# Minibinder edits against CcmA

The target is the archaeal cell shape determination protein CcmA.

Target sequence: MIKKNEDNSNKQNEKRAVISSSGDLKEFEEHVSASGSTKISGGKVNKSLRISGSGIINGDLECNGLTSSGVIKGSGNITVHGDISSSGSFNIAGFLTGEEDADFSGSAEIGNVINIQGSLIASGSFKAGHFVRGEQGIKLSGSSEINGNLSSEKNITIDGSTYIEGNVVAEDVLFGVSREKIKKQHYKIHGSILAKNNVDIIKTHVEGDIKGKVVTIGQGSEILGTVYYVDNIEIDKKAKLTNESIQIKLDEL

Starting binder sequence: MKKPIEVEFKFKGQGGKSVKLIAKNIPELAKELVKLRKELKKAGLKDAVTSSDIVLAFLIAEDEIQKYNSENYKELMKELRKVD

Structure prediction before any mutation:
Amino acid sequence: MIKKNEDNSNKQNEKRAVISSSGDLKEFEEHVSASGSTKISGGKVNKSLRISGSGIINGDLECNGLTSSGVIKGSGNITVHGDISSSGSFNIAGFLTGEEDADFSGSAEIGNVINIQGSLIASGSFKAGHFVRGEQGIKLSGSSEINGNLSSEKNITIDGSTYIEGNVVAEDVLFGVSREKIKKQHYKIHGSILAKNNVDIIKTHVEGDIKGKVVTIGQGSEILGTVYYVDNIEIDKKAKLTNESIQIKLDEL
Amino acid sequence: MKKPIEVEFKFKGQGGKSVKLIAKNIPELAKELVKLRKELKKAGLKDAVTSSDIVLAFLIAEDEIQKYNSENYKELMKELRKVD
């Protein structure tokens, strides 16, 4: 919602966001486009936001889509009913939810929970202060720090140096699949890896357990807990398992 | 083994008042959260526990017990929109 010199209409229960910009500010039927230095008060925007340049969001924001190519800094929580796309710097102090896909090709820092109903893709620097959920899949190909659980109903693929404080939960869990650069990358999971199907990891330190149907543990990996598998396990000669692996039944997975 | 799910909200702007919700599973927690939101709005206390507070508490509860079902989240959001 864009307001200039107007009183709030006093619509009963919803506060409308106020948007101002030092550059162009154009309102279309389905989106608002802003450039320059943009300030957004907390509230609701019944449109998608497309922000280039800098954007400061004060308070909680609700919108139908969020696209940014510059710098976004938010002090509260952000709820997005559509897609989220950022190619610049994206820094939110609160939680972030998206009903569709999220794509962070620049840097992103979410101070709390990030919960995406679609796919979450981060190809630059990515930091979350709590758990991260991408229901339709997660791909992290830059460096990442996740201070909670990382979960999906589908696959989790990680190809950049990554620290995860909690558990990794997915259908398939694949770490380090890009072989040429793996010498300098390292993966550290403080919790457990709990897959419904495949676990395929390399150069990964896991303090908890690993569970999966087919478990492949590549060189440079160290598992401090116990590896449980249903169908098959392959362990590289240069991997270290603290405990003997245990074969279990599918209903024990 | 099976422990009930507990969620506590401190009422904003109400001098330290709080409420604790107890549910046996995630679907029941969602129902209790919506009920709380309805009751607070009816009592003129809509800002004491906001819809954002409800959504975050639900997400954290799912994460703490590591039981995820996107249909439960979708139903929560649907019901909250009816209250708001």

All structures and binding outcomes described here come from computation rather than measurement.

## Binder helix 2 and the following loop

Trial 1. With isoleucine in place of Leu59, the binder is predicted to grip the target far worse. Leu59, on helix 2, lies against target Asn115 and Phe131, whereas the variant has no reliable binding pose. Isoleucine is equally hydrophobic but branches next to the backbone, which may suit both the helix and this surface less well.

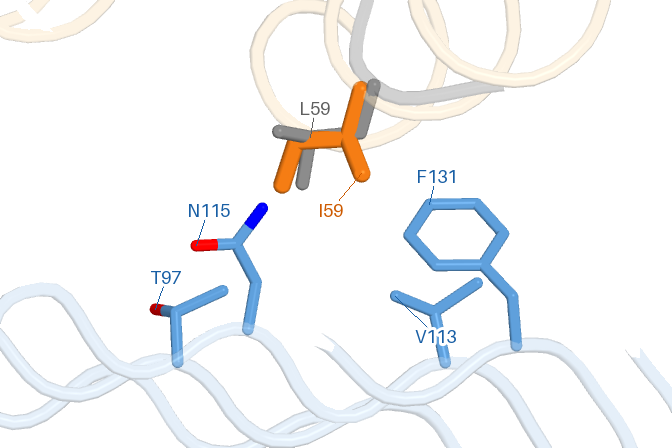
Isoleucine (orange, new) in place of Leu59 (gray, old), with target Thr97, Val113, Asn115 and Phe131 (blue). In every panel, a dashed line is a polar contact in that particular model; a bond that most other predictions lack is treated as absent in the text.

Trial 2. Under the edit to arginine in place of Tyr68, predicted binding is far worse. This loop tyrosine rests on target Arg133 and Ser151, and with arginine no dependable complex emerges. An aromatic ring can lie along an arginine side chain, while a second positive charge would probably repel it.

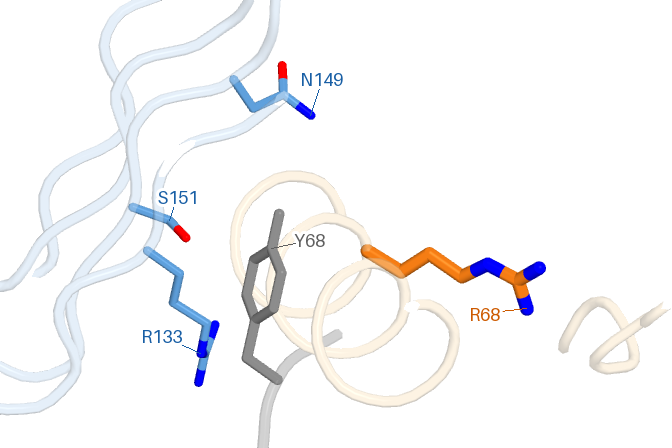
Arginine in place of Tyr68, overlaid on the earlier pose, with target Arg133, Asn149 and Ser151.

Trial 3. The variant with histidine in place of Asn69 has about the same predicted affinity. Neither side chain at this loop position touches the target consistently. The starting binder remains the working design.

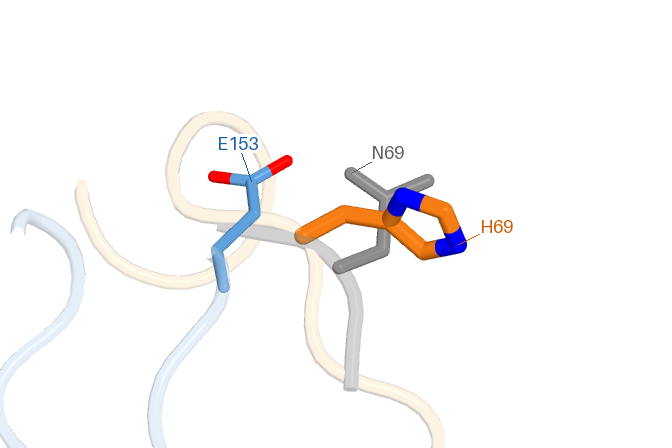
Histidine in place of Asn69, with target Glu153.

## Binder helix 3 and the C-terminus

Trial 4. For glutamate in place of Lys74, glutamine in place of Arg81 and asparagine in place of Asp84, the prediction is, in short, far worse. The original residues only graze the target: Lys74 at Gln117, Arg81 at His81, and terminal Asp84 at Asn13 and Glu14. The variant cannot be placed with confidence, and such faint contacts do not reveal which edit is responsible.

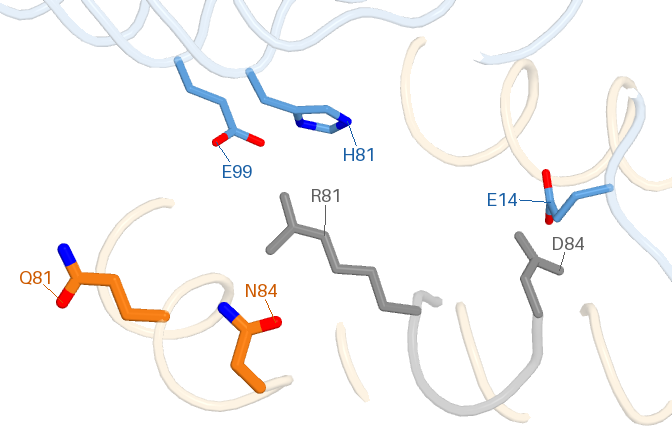
Glutamine in place of Arg81 and asparagine in place of Asp84, overlaid on the earlier pose, with target Glu14, His81 and Glu99.

Trial 5. With lysine in place of Asp84, the binder is expected to hold the target far less well. Its pose becomes uncertain, although a positive charge might seem suited to target Glu14. The aspartate's marginal contacts do not explain the loss.

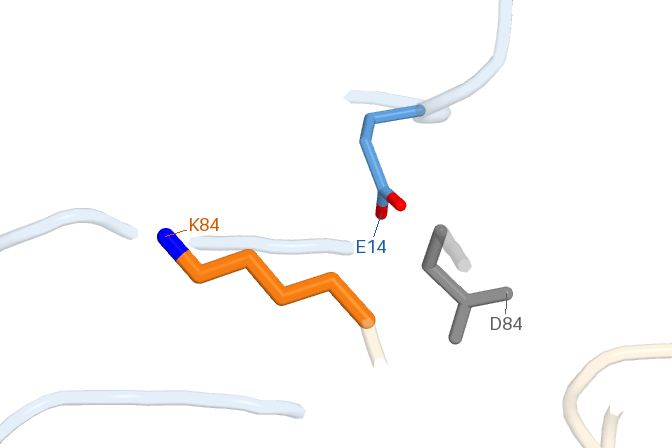
Lysine in place of Asp84, overlaid on the earlier pose, with target Glu14.

Trial 6. Given leucine in place of Lys74, modelled binding is better. The lysine only brushes target Gln117, while leucine settles against target Glu99, and binder Ser70 gains a hydrogen bond to Gln117. Leucine favors helices and can cover the nonpolar stem of a glutamate, so it may seat helix 3 more snugly. Leu74 enters the working design.

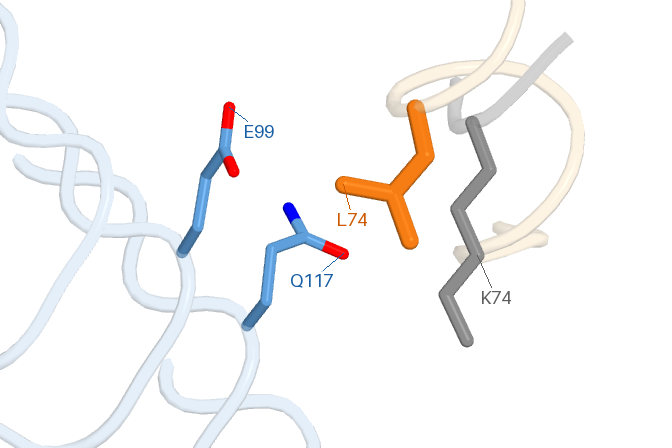
Leucine in place of Lys74, with target Glu99 and Gln117.

Trial 7. The variant with glutamine in place of Tyr68, histidine in place of Val83 and leucine in place of Asp84 shows a large loss of predicted affinity. It has no trustworthy pose. Val83 has no lasting target contact to lose, but the ring against target Arg133 and Ser151 is gone, as is the terminal aspartate. Either removal could contribute.

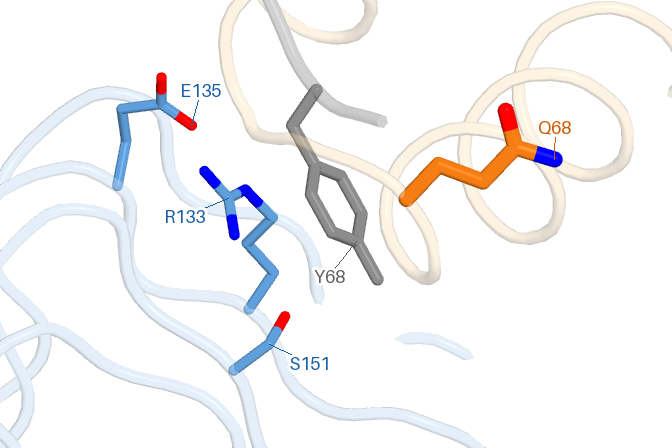
Glutamine in place of Tyr68, overlaid on the earlier pose, with target Arg133, Glu135 and Ser151.

Trial 8. Taken together, glutamine in place of Lys41, threonine in place of Tyr73 and tyrosine in place of Lys82 are predicted to be far worse. Position 41, on helix 1, makes no stable target contact either way. Tyr73 hydrogen-bonds to target Thr97 and leans on Gln117, and the shorter threonine does neither.

The new Tyr82 meets target Asp60 and Phe95, where lysine had no regular partner, but the binder shifts. Binder Ser70 now only rests against target Gln117, losing its hydrogen bonds to that residue and to Glu135. The lost polar contacts may outweigh the new packing, though no edit is isolated. The working design is unchanged.

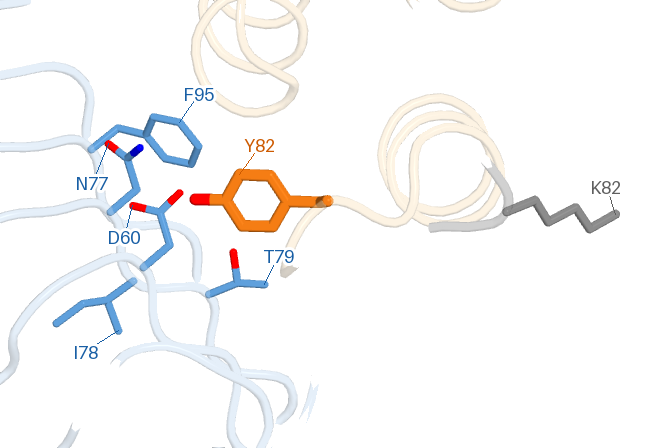
Tyrosine in place of Lys82, with the old binder overlaid on the new pose and target Asp60, Asn77, Ile78, Thr79 and Phe95.

## Around target Phe131 and Arg133

Trial 9. With valine in place of Leu59, serine in place of Tyr68 and aspartate in place of Met77, the binder's predicted grip is far weaker. No convincing pose is found. Valine branches like the isoleucine of trial 1, and serine removes the ring beside target Arg133. Aspartate adds negative charge where Met77 skims target Thr79, His81 and the acidic Glu99. Any of these could be harmful.

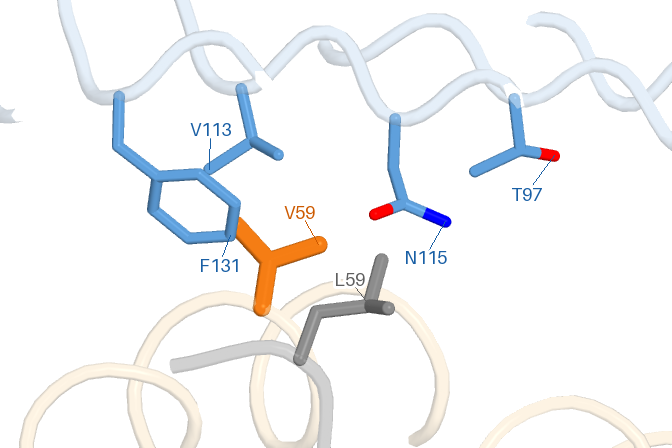
Valine in place of Leu59, overlaid on the earlier pose, with target Thr97, Val113, Asn115 and Phe131.

Trial 10. Under the edit to tryptophan in place of Tyr68, computed binding is better. Tryptophan keeps the contacts with target Arg133 and Ser151, although binder Leu59 loses its packing against target Phe131. No new partner explains the gain, but the broader ring may cover the arginine more fully. Trp68 is carried forward.

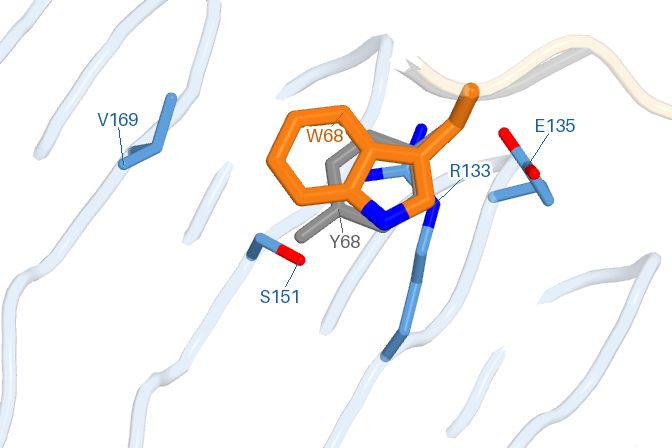
Tryptophan in place of Tyr68, with target Arg133, Glu135, Ser151 and Val169.

Trial 11. The variant with isoleucine in place of Val55, leucine in place of Ile65 and phenylalanine in place of Trp68 gains predicted affinity. Ile55 lies on target Phe95, as valine does, and position 65 still has no persistent target contact. Phe68 stays against target Arg133 but exchanges Ser151 for Phe131.

Elsewhere on helix 2, Leu59 regains target Phe131, Ile60 reaches target His130, and Ser52 meets target Asn77. This suggests a closer fit along the helix, although no single edit can be credited. All three join the working design.

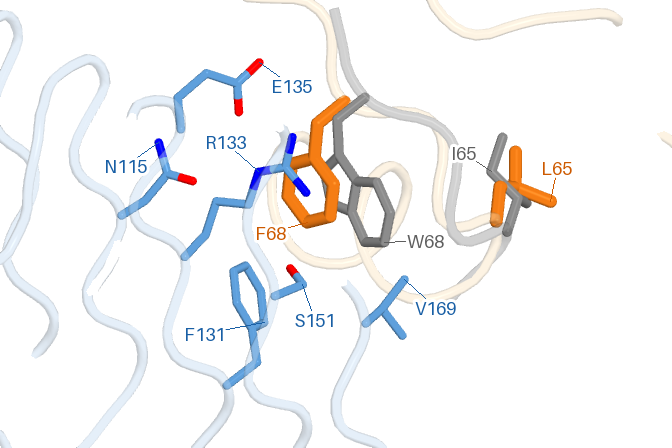
Phenylalanine in place of Trp68 and leucine in place of Ile65, with target Asn115, Phe131, Arg133, Glu135, Ser151 and Val169.

## The helix 2 face and the interface margins

Trial 12. For arginine in place of both Ser52 and Leu56, plus leucine in place of Asn69, the computed verdict is far worse. Ser52 hydrogen-bonds to target Asp60 and sits against Asn77 and Phe95, while Leu56 covers target Phe95 and Val113. The variant lacks a reliable pose. Long, charged side chains plausibly fit this close, largely nonpolar patch poorly. Asn69 has no regular target partner, though its edit cannot be cleared.

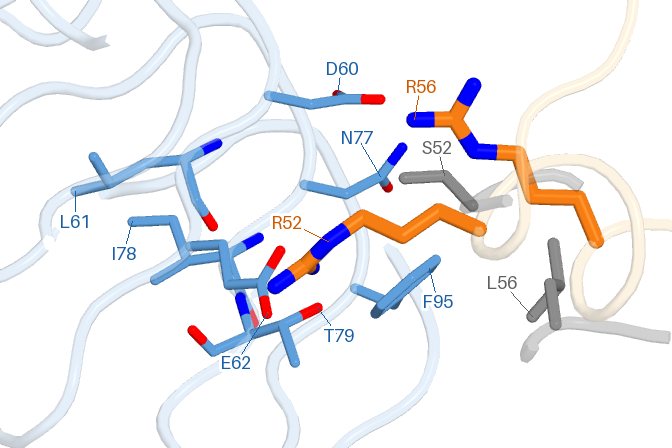
Arginine in place of Ser52 and Leu56, overlaid on the earlier pose, with target Asp60, Leu61, Glu62, Asn77, Ile78, Thr79 and Phe95.

Trial 13. With serine in place of Gln66, the binder is predicted to grip about as well as before. The loop glutamine only glances off target Asn149, Ser151 and Val169, and serine gives up these contacts at little apparent cost. Gln66 stays.

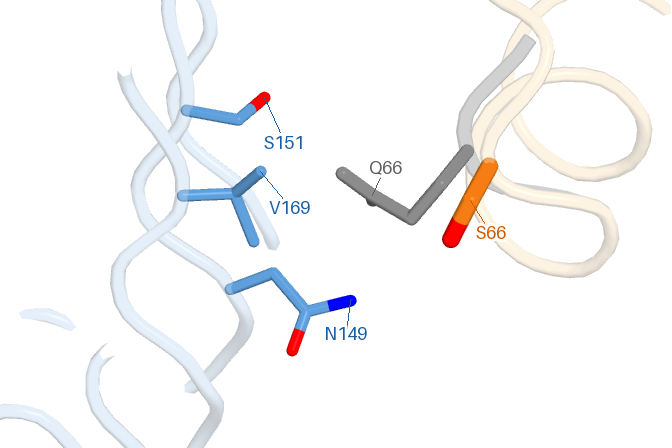
Serine in place of Gln66, with target Asn149, Ser151 and Val169.

Trial 14. Given lysine in place of Arg81, modelled binding is essentially unaffected. On helix 3, the arginine lies against target His81, whereas lysine just brushes target Lys44. The histidine contact therefore seems dispensable, at least when the positive charge is preserved. The edit is not adopted.

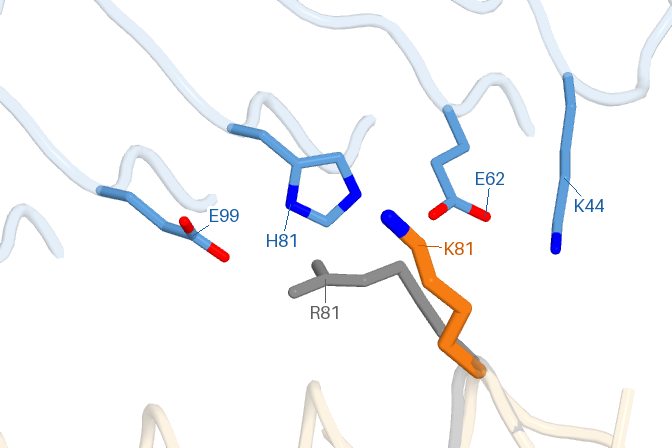
Lysine in place of Arg81, with target Lys44, Glu62, His81 and Glu99.

Trial 15. The variant with threonine in place of Asp63 shows a large drop in predicted affinity. On helix 2, Asp63 touches target Phe131 and Asn149 and hydrogen-bonds to the latter, while threonine retains only Phe131. Binder Ile60 also loses target His130, and binder Phe68 loses Phe131. The aspartate's hydrogen bond probably helps hold this end of the helix in position.

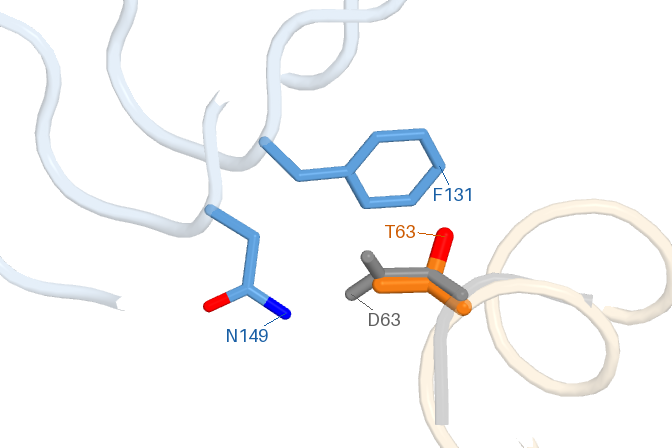
Threonine in place of Asp63, with target Phe131 and Asn149.

Trial 16. In a word, tyrosine in place of Ile60 is predicted to be neutral. It preserves the packing against target His130 and Phe131, reaches Val113 and adds a hydrogen bond to Asn112. The extra contacts bring no clear benefit, for reasons the structure leaves open, and Ile60 is retained.

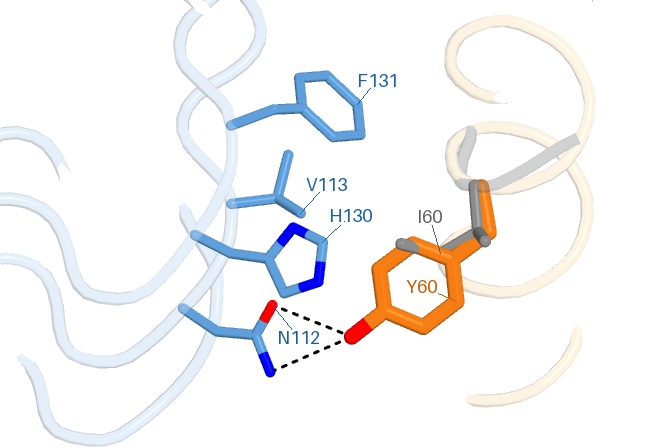
Tyrosine in place of Ile60, with target Asn112, Val113, His130 and Phe131.

## The interface as a whole

The best design comes from trial 11 and differs from the start at Ile55, Leu65, Phe68 and Leu74. Its predicted binding is far better than the starting binder's, and its interface is modelled with confidence.

Final binder sequence: MKKPIEVEFKFKGQGGKSVKLIAKNIPELAKELVKLRKELKKAGLKDAVTSSDIILAFLIAEDELQKFNSENYLELMKELRKVD

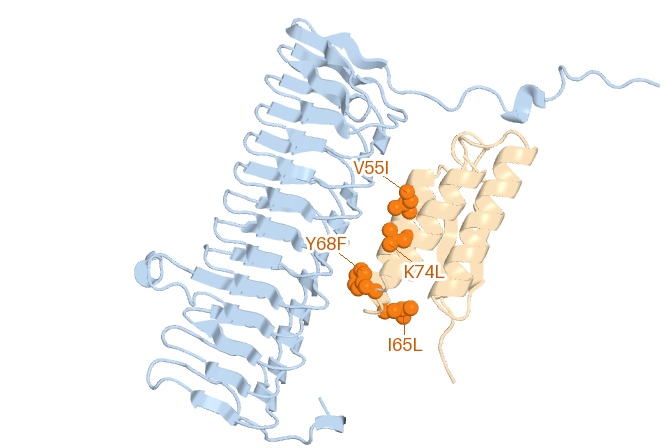
The final complex, with the target pale blue, the binder pale orange and side chains that differ from the start as orange spheres.

The predictions favor a hydrophobic helix 2 face, with binder Ile55, Leu56, Leu59 and Ile60 spread over target Phe95, Val113, Asn115, His130 and Phe131. Position 59 prefers leucine to isoleucine, while position 60 also accepts tyrosine. Short polar residues flank this face, with binder Ser52 bonding to target Asp60 and binder Asp63 to target Asn149.

Beside target Arg133, the predictions favor an aromatic ring at binder position 68, with phenylalanine in the best combination. On helix 3, they favor leucine at position 74 against target Glu99, along with Ser70 and Tyr73 hydrogen-bonding to target Gln117 and Thr97, respectively. Binder positions 66, 69 and 81 tolerate serine, histidine and lysine, respectively.

The single edits to avoid are isoleucine at binder position 59, threonine at 63, arginine at 68 and lysine at 84, the last without a clear structural reason. Arginines at 52 and 56 and removal of the Tyr73 ring also appear unfavorable, though that evidence comes only from combined edits.